Student: The target is a UrcA family protein from Pseudoalteromonas: MKKMIILIASVISIGYYLNAKASQSSFKKETEVKTFSDIYYKIETSSVSIDEIIIGATEFALTMCADRSYQEALGNTVQSCNHHFKMTKDRCASYLIKNSQRFYKDKTKVTLLTERFINCVS

The starting nanobody, numbered sequentially along its chain, is: EVQLVESGGGLVQAGGSLRLSCAASGFDISSGWVGWYRQAPGKQRVVVASINFNGRLVYPDSVKGRFTISRDNAKNTVYLQMNSLKPEDTAVYYCAKPSFESSNGFHWGQGTQVTVSS

Predicted starting complex, target first:
Amino acid sequence: MKKMIILIASVISIGYYLNAKASQSSFKKETEVKTFSDIYYKIETSSVSIDEIIIGATEFALTMCADRSYQEALGNTVQSCNHHFKMTKDRCASYLIKNSQRFYKDKTKVTLLTERFINCVS
Amino acid sequence: EVQLVESGGGLVQAGGSLRLSCAASGFDISSGWVGWYRQAPGKQRVVVASINFNGRLVYPDSVKGRFTISRDNAKNTVYLQMNSLKPEDTAVYYCAKPSFESSNGFHWGQGTQVTVSS
Repeated sequence: MKKMIILIASVISIGYYLNAKASQSSFKKETEVKTFSDIYYKIETSSVSIDEIIIGATEFALTMCADRSYQEALGNTVQSCNHHFKMTKDRCASYLIKNSQRFYKDKTKVTLLTERFINCVS
Repeated sequence: EVQLVESGGGLVQAGGSLRLSCAASGFDISSGWVGWYRQAPGKQRVVVASINFNGRLVYPDSVKGRFTISRDNAKNTVYLQMNSLKPEDTAVYYCAKPSFESSNGFHWGQGTQVTVSS
């Protein structure tokens, strides 16, 4: 009797775990935006917020700051680009948020807003 | 599906000229940031021309006055005109466009070889 009860409980636990994992995998479709490319991946199945656009645009801008040959061609250094970004990012973010909607699904508008932020912090 | 294809490379004598083309398919290259990079053997990939988001043309001192970036919106193509070529211009040349495909947000072409003989 104890062995049969333990076996039944184990099967129920395994079934419950598999159902929870299936629900978790459906929940995991939502992309966390960390990079520039995450914005465009997320927009294929959902919308992106203006904050997410700024997160991805920030990652791109700092990647361009780290491109030493590009910064030197501009007359900058990696350090001066990073410093300028630090000094401008909050003003540029506030300006973008004030002049935008909270969410976007249109790739063209997302691209335009991303470019506007990058140009502002550059 | 999204592709950049460089062409126009080859062997040329020092002092000669080449025109490189970057044809885009699957997305629009006619606006926004675009750049040409080159990579010599054993060296890092470095910029040789770009059109910035505000339309400014950017060149490093090593090619300024010799190289010209331009685009033809009707053909969805970006060009690099290279004049007064030197042996140190020998490299694989790549075009690059911001996109959602990679971790740094660029699409890169396969590259076209430029070899400048003395």

Tutor: All structures and effects on binding here are computed rather than measured, with each verdict reflecting how a structure predictor rates the interface.

Student: What do Asn54Leu in the binder's CDR2 and Ser103Gln in its CDR3 do?

Tutor: Asn54 grazes target Asn119, and Ser103 grazes target Thr35 and Ser37. Predicted affinity decreases, so the starting design remains the parent. Leu54 rests against target Asn119, Gln103 has no steady partner, and binder Asn52 loses its hydrogen bond to target Tyr70. Leucine may be a poor match for a polar amide.

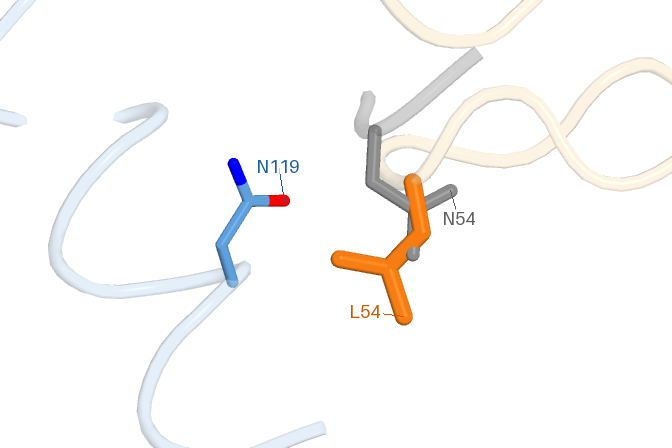
Asn54Leu beside target Asn119, with the old side chain gray, the new one orange and the target blue. Here and below, any dashes link polar atoms that lie close in one sampled model; a bond that most other predictions lack is treated as absent in the text.

Student: How about Asn54Arg, with Pro98Leu and Phe106Trp in CDR3?

Tutor: Asn54 borders target Asn119, Pro98 sits against target Phe36 and Phe60, and Phe106 against target Phe60 and Met64. The modelled interface deteriorates. Arg54 hydrogen-bonds to the backbone of target Asn119, but binder Asn52 again loses its bond. The larger CDR3 residues keep the same partners, so their bulk may add little.

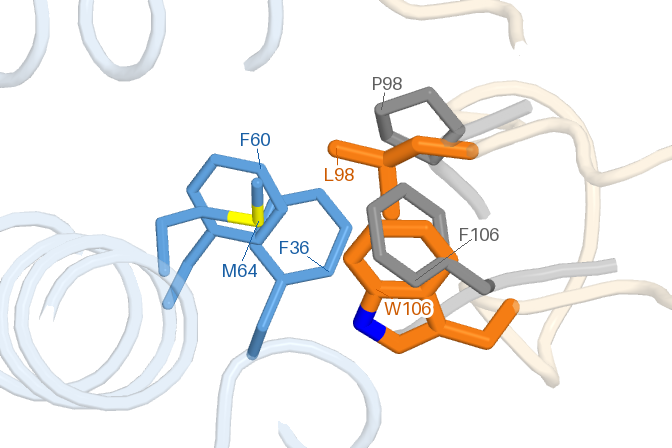
Phe106Trp and Pro98Leu with target Phe36, Phe60 and Met64.

Student: And Phe53Lys, Val58Leu and Ser102Tyr?

Tutor: In CDR2, Phe53 lies against target Phe60, Glu115 and Ile118, and Val58 against target Ala73 and Leu74. In CDR3, Ser102 makes a backbone hydrogen bond to target Ser37. This variant is far inferior by the score. It cannot be placed reliably, so its contacts are unknown. Putting a charge into a largely hydrophobic patch is one plausible cause.

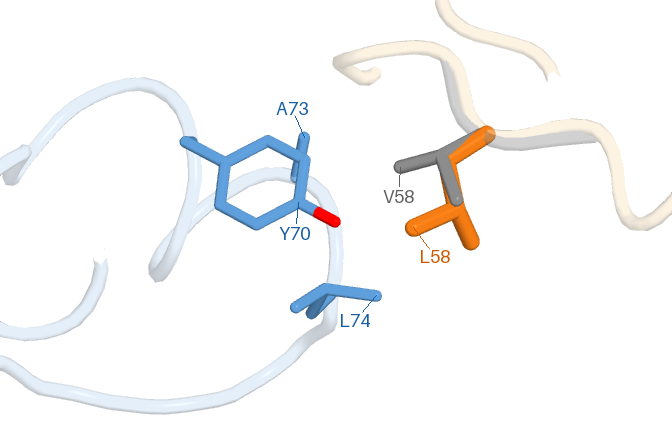
Val58Leu, laid onto the parent's pose, with target Tyr70, Ala73 and Leu74.

Student: What happens with Ser99Arg and Ser103Ala in CDR3?

Tutor: Both serines brush target Ser37, with Ser99 also near target Phe36 and Ser103 near target Thr35. Predicted affinity is essentially unchanged, and the parent stays. Arg99 skims target Ser37, and Ala103 skims target Thr35 and Glu59. Both side chains seem peripheral.

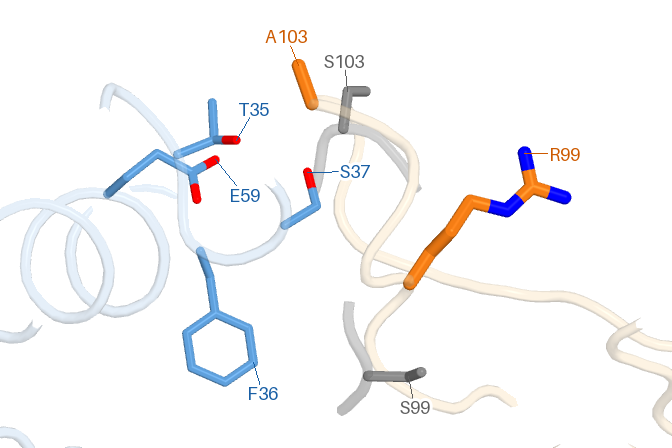
Ser103Ala and Ser99Arg with target Thr35, Phe36, Ser37 and Glu59.

Student: What if Ser99Arg comes with Asn54Tyr?

Tutor: The old contacts are light: Ser99 with target Phe36 and Ser37, Asn54 with target Asn119. Here predicted affinity decreases. Tyr54 bonds to the backbone of target Asn119 and Arg99 makes a backbone bond to target Ser37, while binder Asn52 loses its bond. Since Ser99Arg is tolerated in the previous variant, suspicion falls on the bulkier residue at 54.

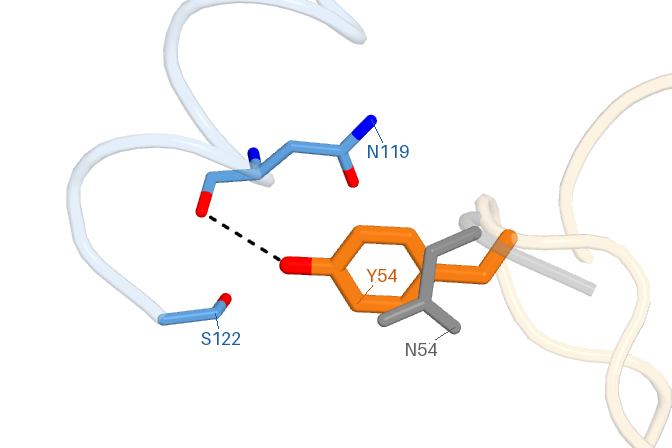
Asn54Tyr with target Asn119 and Ser122.

Student: What about Asn52Asp and Arg56Ile in CDR2, plus Ser103Gly?

Tutor: Asn52 hydrogen-bonds to target Tyr70, Arg56 grazes target Leu74, and Ser103 grazes target Thr35 and Ser37. The variant is level by the score and is not kept. Asp52 only brushes target Tyr70, Ile56 has no steady partner, and Gly103 skims target Glu59. Binder Asn54 gains a hydrogen bond to target Asn119, perhaps offsetting the lost one.

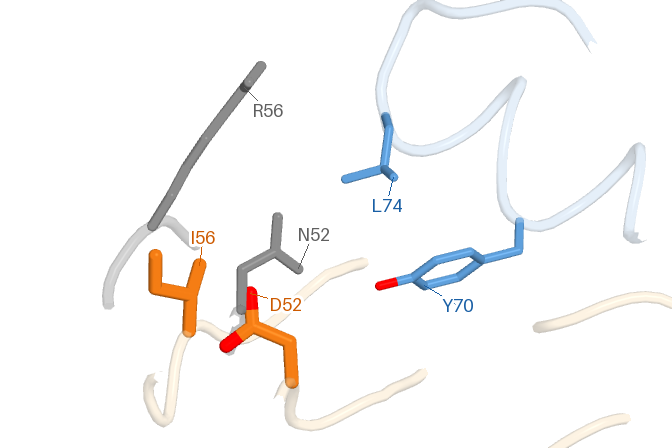
Asn52Asp and Arg56Ile with target Tyr70 and Leu74.

Student: How do Phe53Lys, Ser102Tyr and Gly105Tyr fare?

Tutor: Phe53 covers target Phe60, Glu115 and Ile118, Ser102 bonds to target Ser37, and Gly105 in CDR3 grazes target Phe36. The modelled interface deteriorates sharply, and the binder shifts. Tyr102 meets target Tyr40, while Tyr105 meets target Phe36, Phe60 and Thr63 and bonds to Glu59. However, Lys53 disengages, and the binder's framework Tyr37 loses its bond to target Asp67. The new contacts apparently cannot replace the original fit.

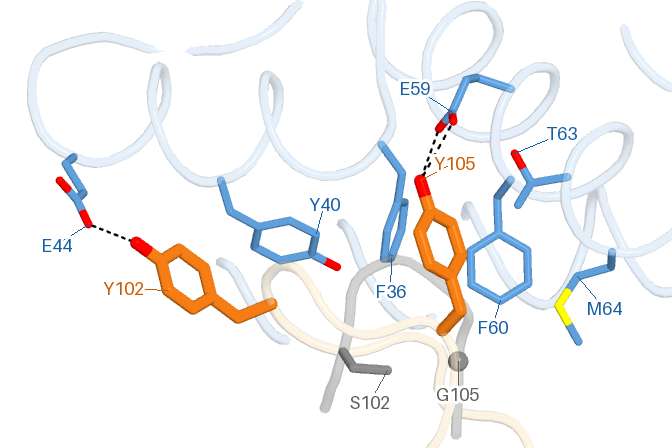
Gly105Tyr and Ser102Tyr near target Phe36, Tyr40, Glu59, Phe60 and Thr63, with the parent laid onto the new pose.

Student: And Phe100Tyr with Ser102Asn in CDR3?

Tutor: Phe100 lies against target Ser37 and Tyr40, and Ser102 has its backbone bond to target Ser37. Predicted affinity increases, making this variant the parent. Tyr100 stays against target Tyr40, while Asn102 has no steady contact. Tyrosine keeps the ring and adds a polar hydroxyl, but the contacts do not explain the gain.

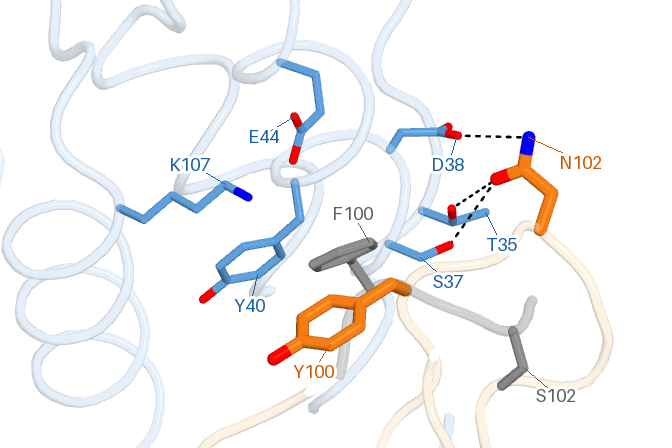
Phe100Tyr and Ser102Asn with target residues including Ser37 and Tyr40.

Student: From there, what do Val58Leu, Tyr100Phe and Glu101Asp do?

Tutor: Val58 contacts target Ala73 and Leu74, Tyr100 contacts target Tyr40, and Glu101 brushes target Ser37. The result is inferior by the score. Leu58 additionally reaches target Tyr70, and the others keep their partners. Losing the hydroxyl or crowding position 58 might matter, but the contacts give no clear cause.

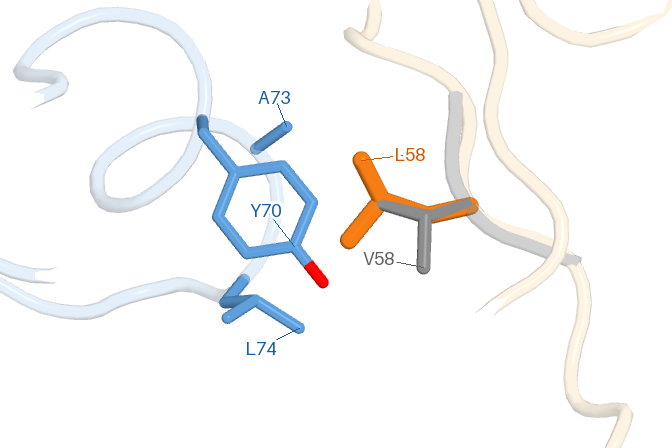
Val58Leu near target Tyr70, Ala73 and Leu74, with the parent laid onto the new pose.

Student: Suppose Tyr100Phe is paired with Phe53Trp instead?

Tutor: Tyr100 starts against target Tyr40, and Phe53 against target Phe60, Glu115 and Ile118. The modelled interface holds about steady, so the parent stays. Trp53 keeps those partners and adds target Met64. Phe100 now touches target Phe36, Tyr40, Phe60, Thr111, Thr114, Glu115 and Ile118. Position 53 seems to accept another aromatic, though broader contact brings no net benefit.

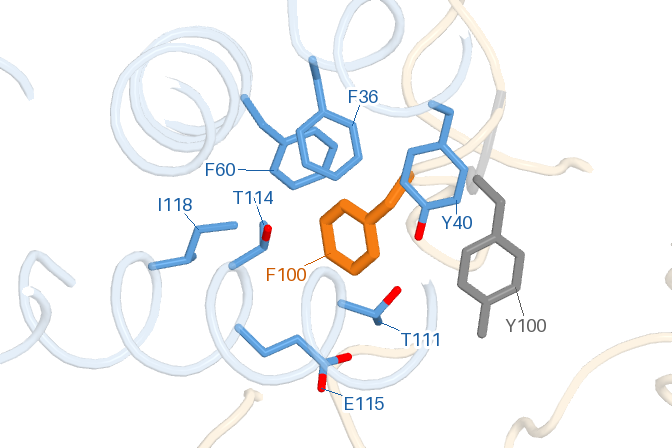
Tyr100Phe near target Phe36, Tyr40, Phe60, Glu115 and Ile118, with the parent laid onto the new pose.

Student: What about Asn52Asp, Tyr59Trp and Phe106Tyr?

Tutor: Asn52 bonds to target Tyr70, Tyr59 in CDR2 grazes target Ala73, and Phe106 rests on target Phe60 and Met64. The modelled interface improves, and all three swaps carry forward. Tyr106 retains target Phe60 and hydrogen-bonds to target Asp67, while Asp52 and Trp59 make only light contact. Binder Ser50 also settles against target Tyr70. A hydroxyl reaching a carboxylate is a plausible explanation, although that swap is not isolated.

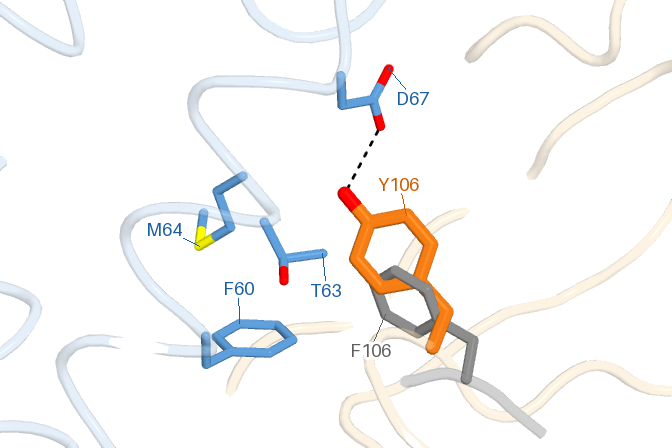
Phe106Tyr with target Phe60, Thr63, Met64 and Asp67.

Student: In CDR1, what comes of Trp33Tyr and Val34Met?

Tutor: Trp33 lies against target Tyr70 and hydrogen-bonds to it, while Val34 has no steady target contact. Predicted affinity decreases. Tyr33 touches target Met64 and Tyr70 without that bond, and Met34 stays unengaged. Binder Pro98 loses target Phe36, and binder Tyr106 loses target Phe60. Tryptophan's broad ring and NH donor probably fit better here.

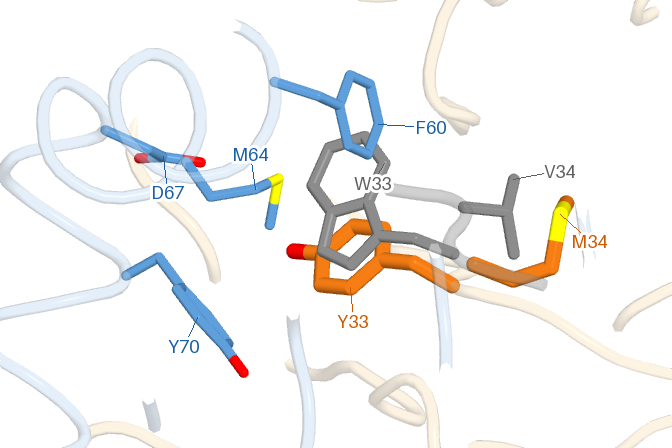
Trp33Tyr and Val34Met with target Phe60, Met64, Asp67 and Tyr70.

Student: And Trp59Pro with Tyr100Asp?

Tutor: Trp59 skims target Ala73, and in this parent Tyr100 leans on target Phe36 and Tyr40. Predicted affinity decreases steeply, and no dependable binding arrangement emerges. Aspartate would put a charge among aromatic rings, and proline could distort the binder's backbone, so either may be responsible.

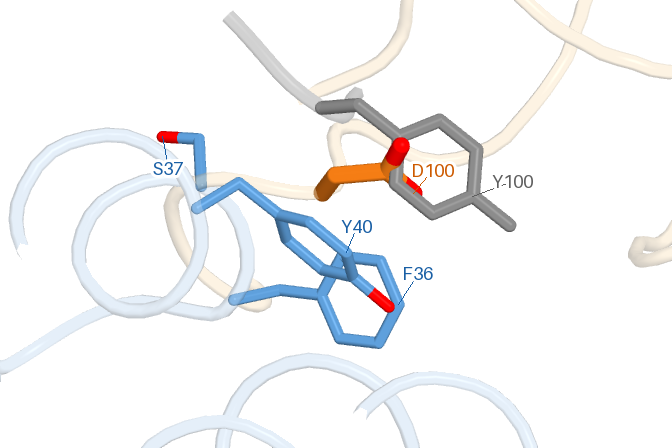
Tyr100Asp, laid onto the parent's pose, with target Phe36, Ser37 and Tyr40.

Student: What do Gly32Tyr and Trp33Met do in CDR1?

Tutor: Gly32 grazes target Glu115, and Trp33 holds target Tyr70 through its ring and hydrogen bond. By the score, this variant is far inferior. Tyr32 finds no steady partner, and Met33 touches target Met64 and Tyr70 without the bond. Binder Phe53, Pro98 and Tyr106 also shed hydrophobic contacts. Trp33 may help seat its neighbours, and replacing the flexible glycine may add strain.

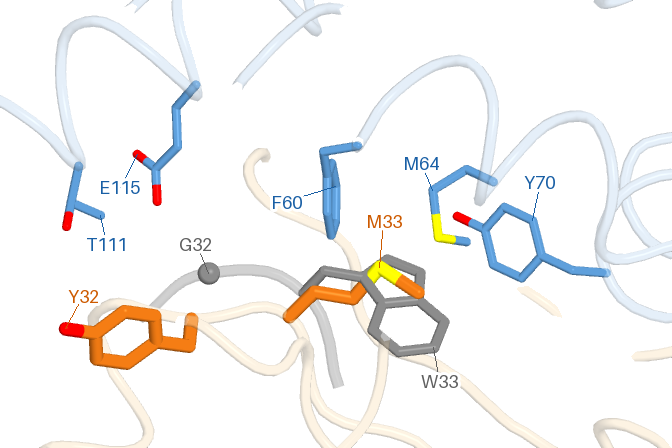
Trp33Met and Gly32Tyr with target residues including Met64, Tyr70 and Glu115.

Student: How about Ile29Ser with Trp59Tyr?

Tutor: Ile29 in CDR1 has no steady target contact, and Trp59 brushes target Ala73. This variant is superior by the score and becomes the parent. Ser29 hydrogen-bonds to target Glu115, while the restored Tyr59 still only brushes target Ala73. Binder Trp33 regains target Met64, and binder Tyr106 adds target Thr63. A small donor facing a carboxylate likely helps, though the reversion may contribute.

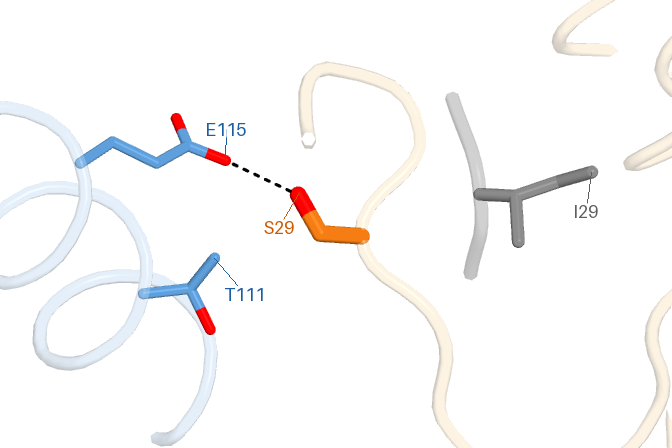
Ile29Ser near target Thr111 and Glu115, with the previous parent laid onto the new pose.

Student: What follows from Ser50Leu, Asn54Ser and Tyr106His?

Tutor: Ser50 in CDR2 touches target Tyr70, and Asn54 now bonds to target Asn119. Tyr106 lies against target Phe60, Thr63 and Asp67, bonding to the aspartate. The modelled interface deteriorates greatly. Leu50 still touches target Tyr70, but binder Trp33 loses its hold on that ring, possibly displaced by the leucine. Ser54 and His106 make only faint contacts, perhaps being too short to keep the bonds.

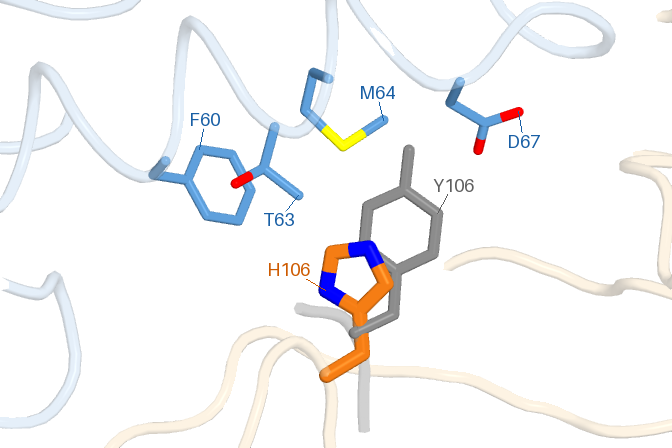
Tyr106His with target Phe60, Thr63, Met64 and Asp67.

Student: And Pro98Ser with Tyr106Asp?

Tutor: Pro98 sits against target Phe36 and Phe60, and Tyr106 spans target Phe60, Thr63 and Asp67. There is a large decrease in predicted affinity, and the placement is too uncertain to read contacts from. Both swaps remove nonpolar surface, and the new aspartate may repel target Asp67.

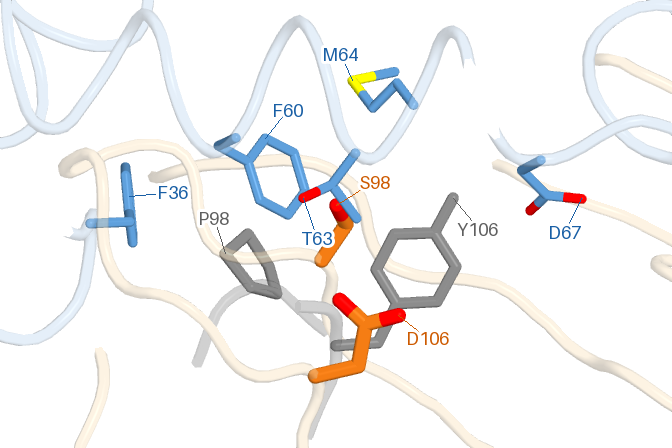
Tyr106Asp and Pro98Ser, laid onto the parent's pose, near target Phe36, Phe60 and Asp67.

Student: What about Asp52Ser and Gly105His?

Tutor: Asp52 grazes target Tyr70, and Gly105 grazes target Glu59, Phe60 and Thr63. The variant is much inferior by the score. Ser52 keeps the light contact, and His105 has no steady partner. Binder Asn54 loses its bond to target Asn119, and binder Phe53 loses target Met64. As with Gly105Tyr, a large side chain may disturb the loop's fit, but neither swap appears alone.

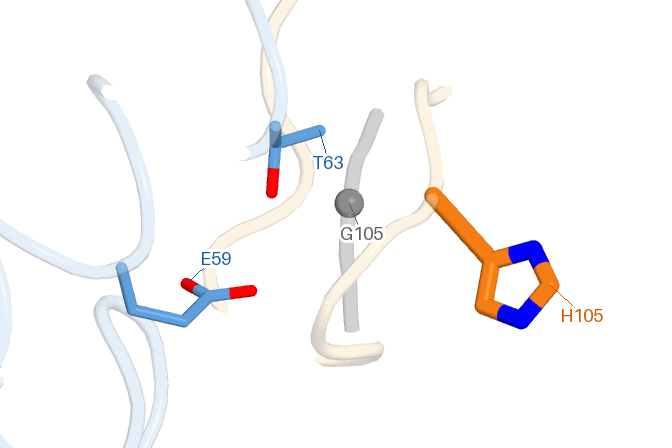
Gly105His with target Glu59 and Thr63.

Student: Which design is best overall?

Tutor: The one carrying Ile29Ser, Asn52Asp, Phe100Tyr, Ser102Asn and Phe106Tyr is far superior to the start by the score, and its interface is confidently predicted. Its sequence is: EVQLVESGGGLVQAGGSLRLSCAASGFDSSSGWVGWYRQAPGKQRVVVASIDFNGRLVYPDSVKGRFTISRDNAKNTVYLQMNSLKPEDTAVYYCAKPSYENSNGYHWGQGTQVTVSS

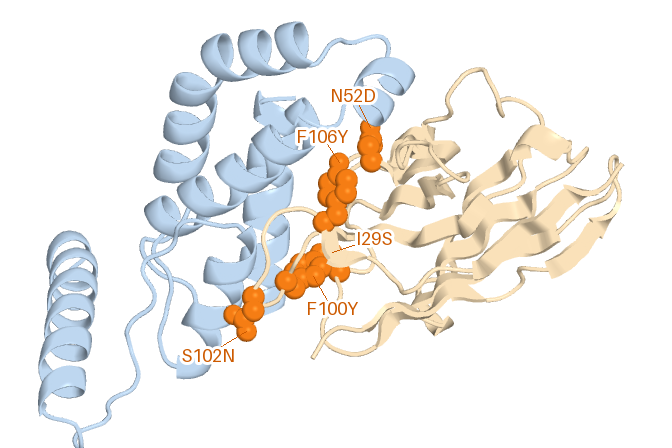
The whole final complex, with the target pale blue, the binder pale orange and side chains that differ from the start as orange spheres.

Student: So what does this target want from a binder?

Tutor: The predictions favor a hydrophobic, largely aromatic centre. Binder Trp33 covers target Phe60, Met64 and Tyr70 and bonds to that tyrosine. An aromatic at binder position 53 meets target Phe60, Met64 and Ile118. Binder Pro98 and Tyr100 together cover target Phe36, Tyr40 and Phe60, while binder Tyr106 offers a ring to target Phe60 and a hydrogen bond to target Asp67.

Around that centre, they favor compact polar groups. Binder Ser29, Ser31 and the Gly32 backbone bond to target Glu115, binder Asn54 bonds to target Asn119, and binder Asn102 and Ser103 make backbone bonds with target Ser37. The unchanged framework participates too, with binder Tyr37 at target Asp67 and binder Val46 and Val47 at target Ser69.

They disfavor charges at binder positions 53, 100 and 106, bulk at 32, 50, 54 and 105, and replacing Trp33. Because the swaps come in groups, each of those warnings is an inference.